# Changes to a nanobody designed against Paenibacillus FliT

Target, flagellar protein FliT (possibly a single domain): MDNVIDQLEEITQSIMVSLSHSSFEDLENFVEERQRIIDHINHLKLEKPITSEQFIRLQEILKCDPLILDKMLELKNEASNWLQQRGQAKVRSHAYEMVYTPDSILMDKKN

Starting nanobody: QVQLQESGGGLVQAGGSLRLSCAASGNTSRNKATGWYRQAPGKEREFVAAILYRDRINYADSVKGRFTISRDNAKNTVYLQMNSLKPEDTAVYYCASGLFRYWGQGTQVTVSS

Co-folded model of the target and the binder:
């Protein structure tokens, strides 16, 4: 469990440090890797409950989500403005929606 | 919490070199990534370089080939070696942890022509 939380922390800190320099492709790659790690964490939780220390650690990592969301929205708006000037199609938004389903980790400590 | 302190700034002639240091203290075992930013007077803060997990490195295009970022984990210190300095590199340089909302106090770099 701790090594998988380390992986989540590593990719999260990496995107955060370079966030102002990140392209939309960088953010899409981050979202895909983040989801694979979250799925792995959820699988390990079936074998052994997470500890209180692991839960707190995950909460702190996931506090970065609003800042990452703000950057994704910024890039989406820039792409939409560019396309509007050219009279063209919608911005790809699937990665944005995937980033904001972290509740499965925290909700499974339920109740 | 990680606390950061920059050092190594100063006045240098164009073509010269400086090495900046970013010393980390506190809960440094959780610090997986460190970046350098700079801000010139009247300009927005801009990305310079970052060293990430597994020593992956990113540079801004304006500094590629001139600046080198490195890490000494034993000292909890990240370095920015700046070579071939230009007057446009003049700025306050800040380091940031993986949560870049936490900045050091900055160190002034002034490159004279």
């Amino acid at each position: 469990m701790d090594n998988v939380i380390d992986q989540l922390e590593e990719i999260t800190q990496s995107i955060m440090v370079s966030l102002s320099h990140s392209s939309f492709e960088d953010l899409e790659n981050f979202v895909e890797e983040r989801q694979r790690i979250i799925d792995h964490i959820n699988h390990l939780k079936l074998e052994k409950p997470i500890t209180s220390e692991q839960f707190i650690r995950l909460q702190e990592i996931l506090k970065c989500d609003p800042l990452i969301l703000d950057k994704m929205l910024e890039l989406k708006n820039e792409a939409s403005n560019w396309l509007q000037q050219r009279g063209q199609a919608k911005v790809r938004s699937h990665a944005y929606e995937m980033v904001y389903t972290p509740d499965s980790i925290l909700m499974d400590k339920k109740n | 919490q990680v606390q950061l302190q920059e050092s190594g700034g100063g006045l240098v002639q164009a073509g010269g070199s400086l090495r900046l240091s970013c010393a980390a203290s506190g809960n440094t075992s959780r610090n997986k990534a460190t970046g350098w930013y700079r801000q010139a007077p009247g300009k927005e803060r801009e990305f310079v370089a970052a060293i990430l997990y597994r020593d992956r490195i990113n540079y801004a295009d304006s500094v590629k080939g001139r600046f080198t970022i490195s890490r000494d984990n034993a000292k909890n210190t990240v370095y920015l070696q700046m070579n071939s300095l230009k007057p446009e590199d003049t700025a306050v340089y800040y380091c940031a942890s993986g949560l870049f909302r936490y900045w050091g106090q900055g160190t002034q770099v002034t490159v004279s022509s």

The site was helical, centred on target residues Glu9 to His21, with Arg57 to Leu67 alongside. Numbering is sequential along each chain rather than by an antibody scheme. All structures and effects on binding were computed, not measured.

## Glycine 35 to arginine

Against the starting design, the glycine 35 to arginine mutant lost heavily on predicted affinity. Gly35, in CDR1, had grazed target Val17, and the mutant could not be placed reliably. A long, charged side chain probably found no room against this hydrophobic residue.

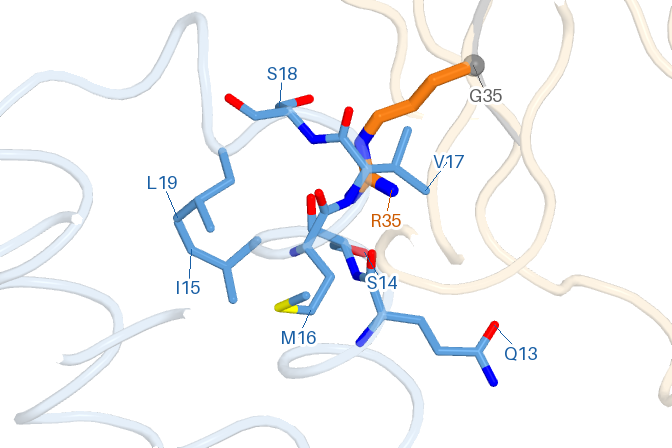
Glycine 35 to arginine, overlaid on the earlier pose beside target Gln13 to Leu19, with the old side chain gray, the new orange and target residues blue. Only one of the repeated predictions is pictured each time, with dashes for its possible hydrogen bonds; only those that persist from model to model count as bonds in the text.

## Serine 97 to proline

With serine 97 changed to proline, the binder was predicted to outbind the starting design, and it became the current lead. This CDR3 position only brushed target Val17 before and after. Elsewhere, binder Arg30 gained a salt bridge to target Glu60, and framework Phe47 met target Ser18. Proline may have helped indirectly by restraining the loop.

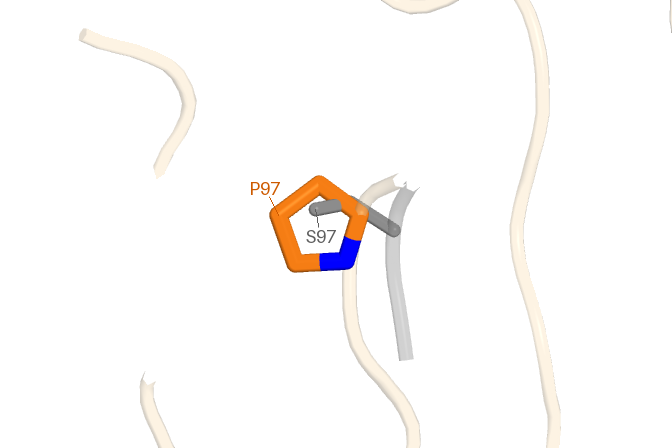
Serine 97 to proline, with no target residue close enough to draw.

## Arginine 30 to isoleucine, alanine 50 to glutamate

Changing arginine 30 to isoleucine and alanine 50 to glutamate greatly diminished predicted binding. Arg30 (CDR1) had formed salt bridges with target Glu9 and Glu60, while Ala50 (CDR2) lay against target Val17. No dependable pose emerged. Either losing the charge pairing or burying an acid against valine could have been responsible.

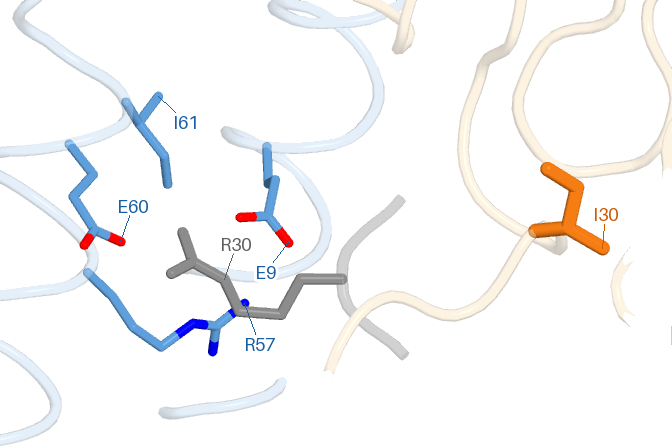
Arginine 30 to isoleucine, overlaid on the earlier pose near target Glu9, Arg57, Glu60 and Ile61.

## Alanine 33 to threonine, alanine 96 to leucine

With alanine 33 changed to threonine and alanine 96 to leucine, the binder's modelled hold loosened. Ala33 (CDR1) had nestled against target Gln13 and Val17, its backbone hydrogen-bonded to Gln13, and Ala96 (CDR3) had skimmed Val17. In an altered pose, Thr33 bonded to target Glu9 and Leu96 made no lasting contact. Crowding may have displaced the binder.

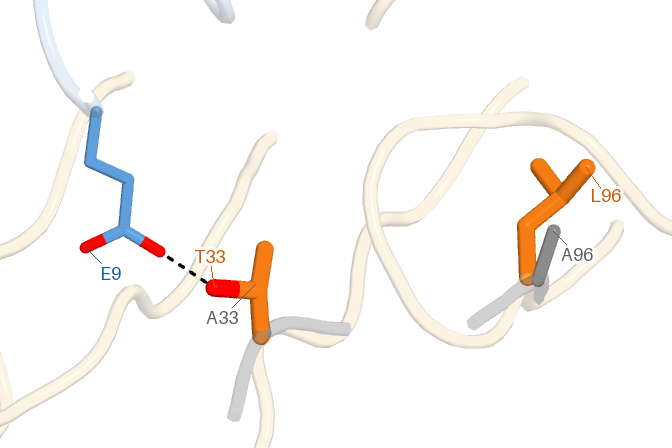
Alanine 33 to threonine and alanine 96 to leucine near target Glu9, with the old binder overlaid on the new pose.

## Arginine 30 to glycine

The arginine 30 to glycine mutant roughly tied with the current lead on predicted affinity and was not retained. Arginine's salt bridges and backbone bond to target Gln13 disappeared, as did its unfavorable proximity to target Arg57. Arginine therefore seemed dispensable, although a changed pose complicated the comparison.

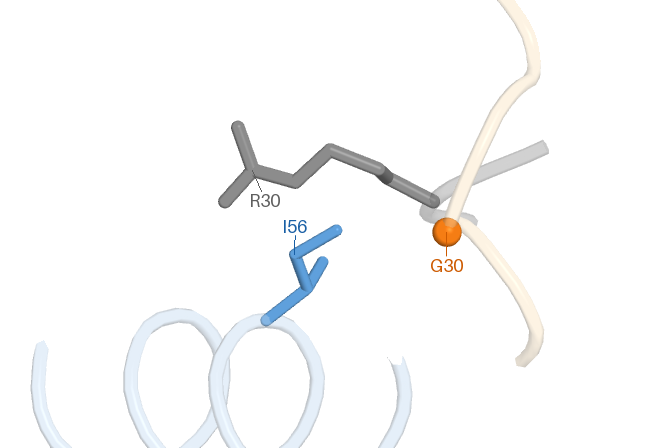
Arginine 30 to glycine near target Ile56, with the old binder overlaid on the new pose.

## Leucine 52 to isoleucine

With leucine 52 changed to isoleucine, the binder approximately matched the current lead in the predictions, and leucine stayed. Both isomers rested on target Ser14 from CDR2, and neither side chain could bond to its hydroxyl.

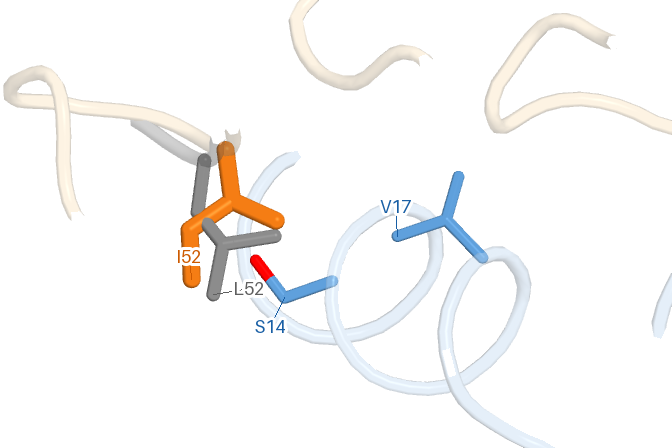
Leucine 52 to isoleucine beside target Ser14 and Val17.

## Tyrosine 53 to isoleucine, leucine 99 to isoleucine

Changing tyrosine 53 and leucine 99 both to isoleucine sharply diminished computed binding. In CDR2, position 53 kept target Glu10 but lost Ser14, and binder Lys32 stopped leaning on Glu10. In CDR3, position 99 added target Glu9 and Cys64 to Gln13 and Ile61, while binder Arg54 gained a salt bridge to Glu10. Losing the broad aromatic ring may have outweighed these gains, but neither change was tested alone.

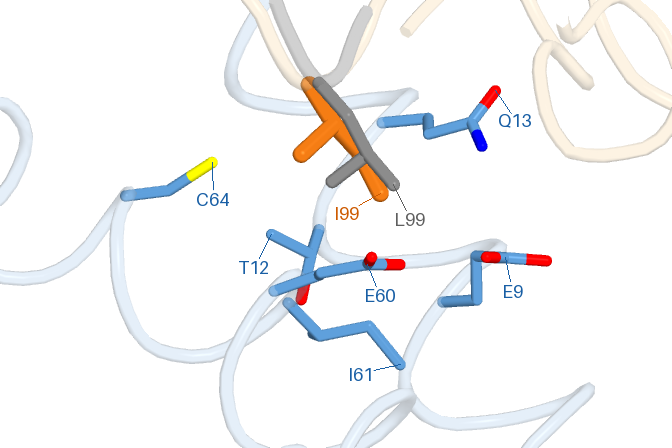
Leucine 99 to isoleucine among target Glu9, Thr12, Gln13, Glu60, Ile61 and Cys64.

## Alanine 33 to serine, leucine 52 to histidine

With alanine 33 changed to serine and leucine 52 to histidine, the binder's hold was predicted to tighten, and both were carried forward. Ser33 kept alanine's contacts, while His52 added a hydrogen bond to target Ser14. Binder Arg56 also bonded to Ser14, and binder Phe100 reached target Glu60. Binder Lys32 stopped packing against target Gln13 but gained a salt bridge to Glu10. Better polar pairing plausibly helped, though the two changes could not be separated.

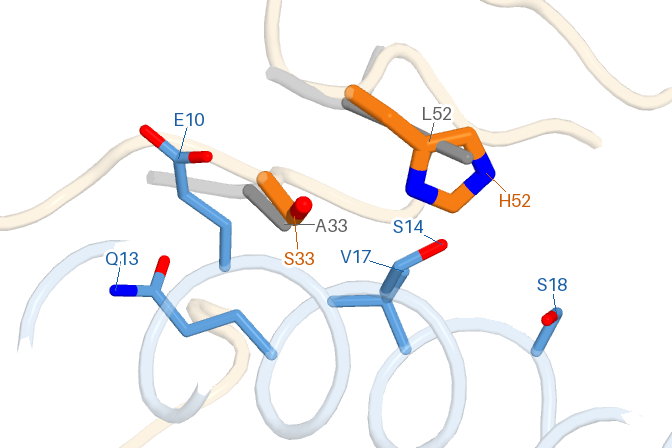
Alanine 33 to serine and leucine 52 to histidine facing target Glu10, Gln13, Ser14, Val17 and Ser18.

## Threonine 34 to isoleucine

Against the current lead, the threonine 34 to isoleucine mutant was about level on predicted affinity and was set aside. Either CDR1 residue made only glancing contact with target Val17, so extra hydrophobicity apparently had little to act on.

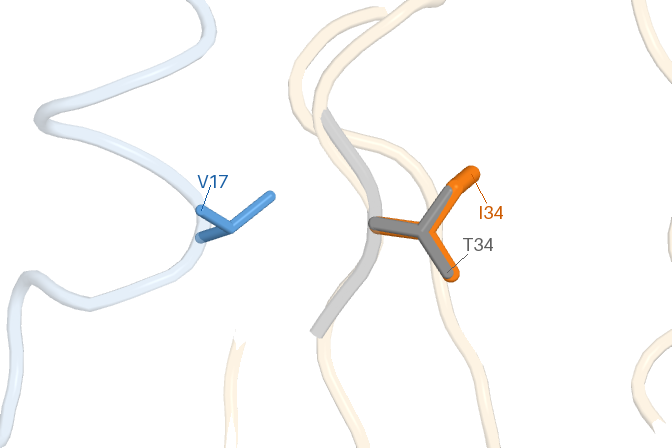
Threonine 34 to isoleucine near target Val17.

## Phenylalanine 100 to leucine

With phenylalanine 100 changed to leucine, the binder underperformed the current lead in the predictions. The CDR3 ring had lain against target Glu60, whereas leucine found no stable partner. That loss may have mattered, although binder Lys32 regained packing against target Gln13 and binder Ser33 bonded to the target Ser14 backbone.

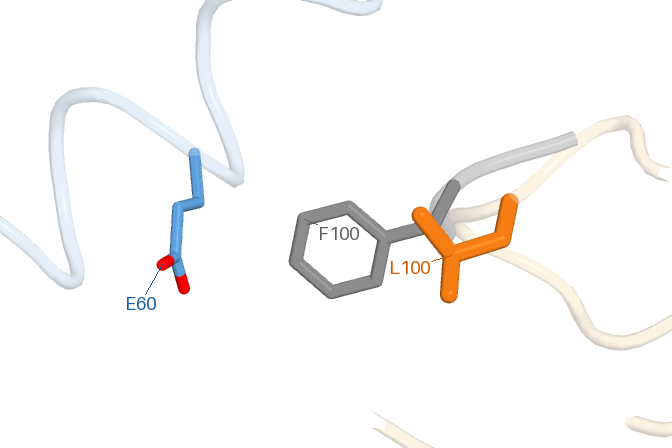
Phenylalanine 100 to leucine near target Glu60.

## Serine 33 to threonine, histidine 52 to threonine

Changing serine 33 and histidine 52 both to threonine greatly diminished predicted binding. These residues had engaged target Gln13, Ser14 and Val17, and the mutant had no reliable pose. Threonine may have been too bulky at 33 or too short at 52.

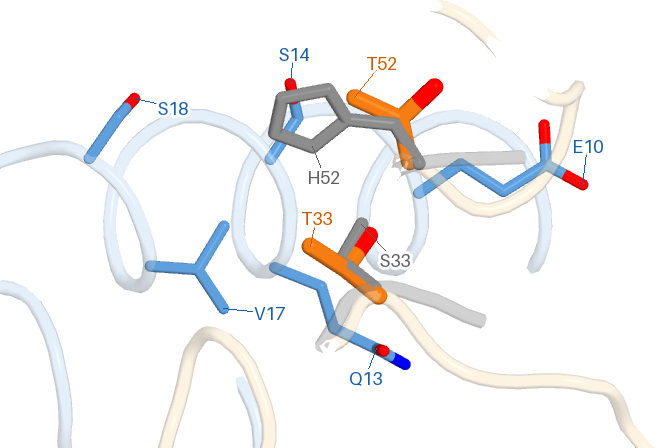
Serine 33 and histidine 52 to threonine, overlaid on the earlier pose beside target Gln13, Ser14 and Val17.

## Serine 33 to leucine

With serine 33 changed to leucine, the modelled hold loosened drastically. Serine had fitted against target Gln13 and Val17, but leucine left the binder's placement uncertain. This single change suggested that the space was too small for a large side chain.

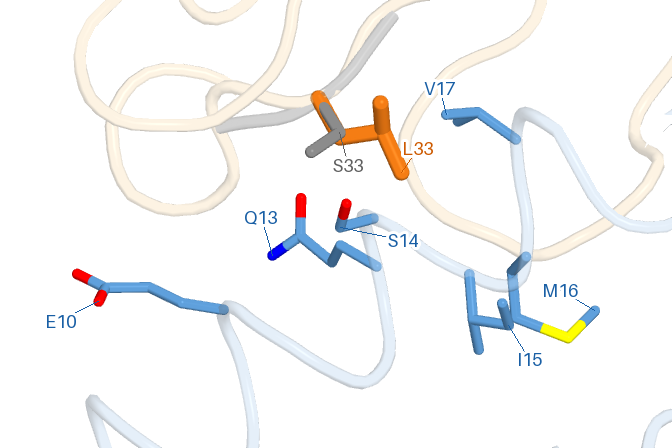
Serine 33 to leucine, overlaid on the earlier pose against target Glu10 and Gln13 to Val17.

## Serine 33 to glycine, arginine 101 to serine

The serine 33 to glycine, arginine 101 to serine mutant lost badly on predicted affinity. Arg101 (CDR3) had covered target Met16 and hydrogen-bonded to its backbone, and Ser33 had touched target Gln13 and Val17. No trustworthy pose resulted. Shortening either side chain could have removed needed support.

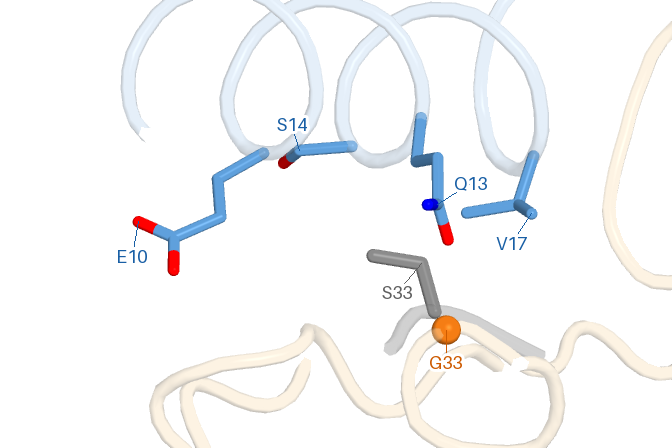
Serine 33 to glycine, overlaid on the earlier pose near target Glu10, Gln13, Ser14 and Val17.

## Leucine 99 to threonine, phenylalanine 100 to tryptophan

With leucine 99 changed to threonine and phenylalanine 100 to tryptophan, the binder was predicted to roughly match the current lead, which was kept. Thr99 held target Gln13 but lost Glu9, and Trp100 lost target Glu60. Binder Arg30 exchanged its Glu60 salt bridge for one with target Asp6 and packed against Arg57, while binder Lys32 met target Gln13. Gains and losses may have cancelled.

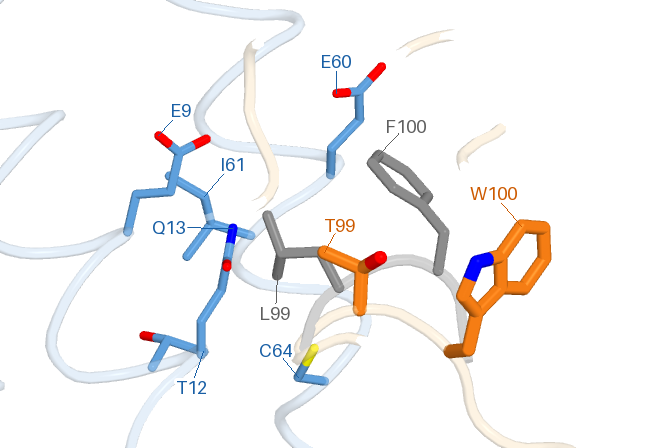
Leucine 99 to threonine and phenylalanine 100 to tryptophan near target Glu9, Gln13, Glu60 and Cys64.

## Asparagine 31 to histidine, alanine 96 to glutamine

Changing asparagine 31 to histidine and alanine 96 to glutamine enhanced predicted binding, giving a new lead. Position 31 (CDR1) still only skirted target Gln13, and position 96 target Val17. Framework Tyr37 now pressed against Val17 and binder His52 bonded to the target Ser14 backbone. Binder Arg30 met target Arg57, but it and Phe100 lost target Glu60. The benefit seemed indirect and could not be assigned to either change.

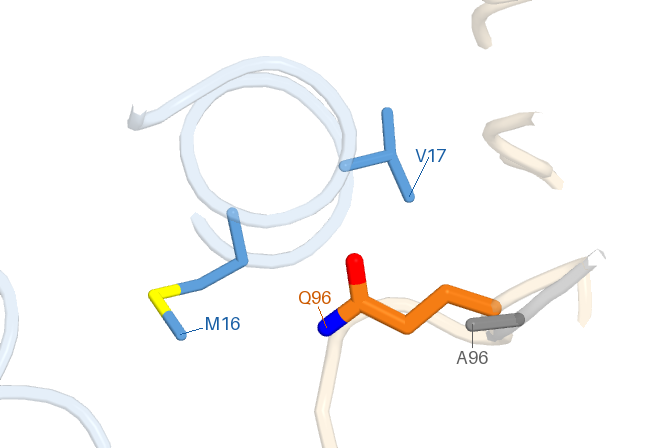
Alanine 96 to glutamine near target Met16 and Val17.

## Phenylalanine 100 to proline

With phenylalanine 100 changed to proline, the computed hold tightened, and this mutant became the current lead. Neither residue touched the target consistently. Neighboring Leu99 gained contact with target Cys64, while binder Ser33 lost its backbone bond to target Gln13. With the phenyl ring already disengaged, proline may have cost little while shaping CDR3 in a way leucine could not.

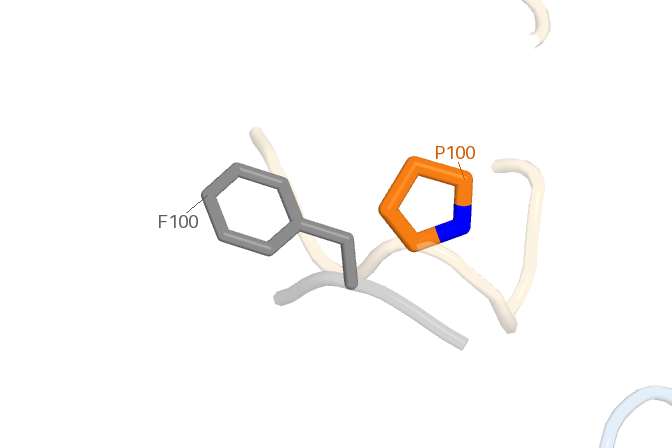
Phenylalanine 100 to proline, with no target residue near enough to show.

## Arginine 30 to tyrosine, glycine 98 to valine

The arginine 30 to tyrosine, glycine 98 to valine mutant fell far behind the current lead on predicted affinity. Tyr30 still touched target Glu9 but lost the salt bridge, the Arg57 contact and the backbone bond to Gln13. Gly98 (CDR3) had lain lightly against target Gln13, Met16, Val17 and Cys64, whereas valine brushed only Gln13. Binder Lys32 also lost its backbone bond to Gln13, although Ser33 reached target Ser14. Valine may have pushed the loop away, but tyrosine could also have been responsible.

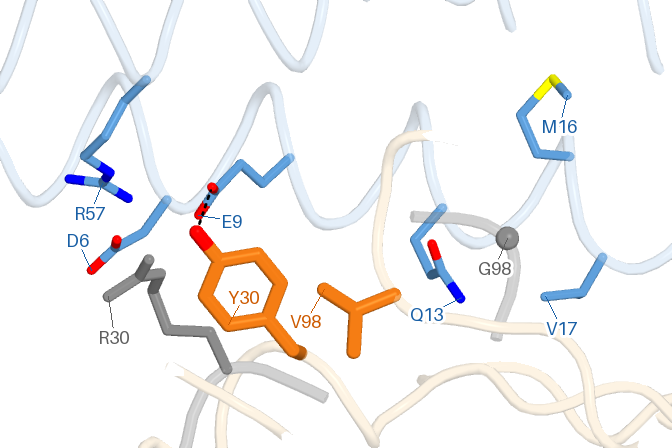
Arginine 30 to tyrosine and glycine 98 to valine near target Glu9, Gln13, Met16, Val17 and Arg57.

## Tyrosine 53 to phenylalanine, tyrosine 59 to phenylalanine

With tyrosines 53 and 59 changed to phenylalanine, the binder was predicted to about equal the current lead, which stood. In CDR2, the ring at 53 still covered target Glu10, Ile11 and Ser14, and position 59 still bonded to target His21 through its backbone. Neither hydroxyl appeared necessary.

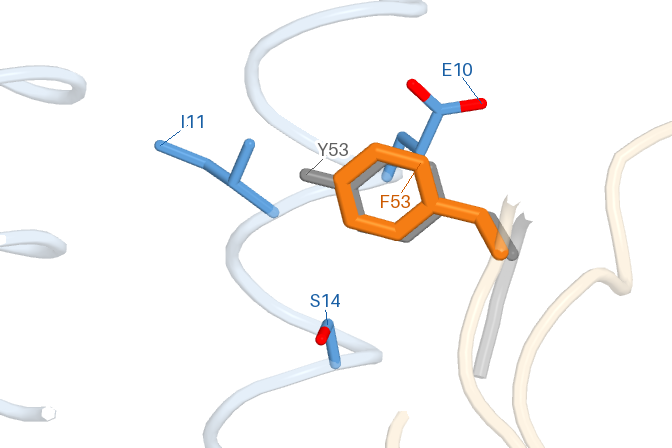
Tyrosine 53 to phenylalanine against target Glu10, Ile11 and Ser14.

## The final design

The best design carried His31, Ser33, His52, Gln96, Pro97 and Pro100. Its predicted binding far exceeded that of the starting nanobody, and its interface was modelled with confidence.

Final sequence: QVQLQESGGGLVQAGGSLRLSCAASGNTSRHKSTGWYRQAPGKEREFVAAIHYRDRINYADSVKGRFTISRDNAKNTVYLQMNSLKPEDTAVYYCQPGLPRYWGQGTQVTVSS

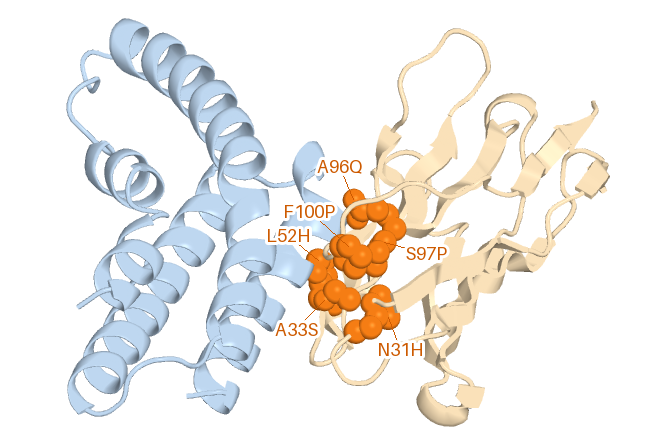
The final complex, with the target pale blue, the binder pale orange and side chains differing from the start as orange spheres.

## What the predictions favored at this site

The predictions favored a close fit around target Gln13 and Val17, with a small residue such as serine or alanine at binder position 33 and glycine retained at 35 and 98. Binder Tyr37 and Phe47 extended that fit to target Val17, Ser18 and His21.

Target Ser14 suited hydrogen-bonding partners, supplied by binder His52 and Arg56, beside an aromatic ring at 53. Target Glu9 and Glu10 paired with binder Arg30 and Lys32, although Arg30 was replaceable by glycine in another pose. In CDR3, Leu99 covered target Thr12, Gln13, Ile61 and Cys64, and Arg101 reached target Leu67. Prolines at 97 and 100 each improved predicted binding, probably through loop shape rather than direct contact.

The clearest changes to avoid were bulky side chains at binder positions 33 and 35. Threonine at 33, glutamate at 50, isoleucine at 53, valine at 98 and serine at 101 also warranted caution, but were tested only alongside other changes.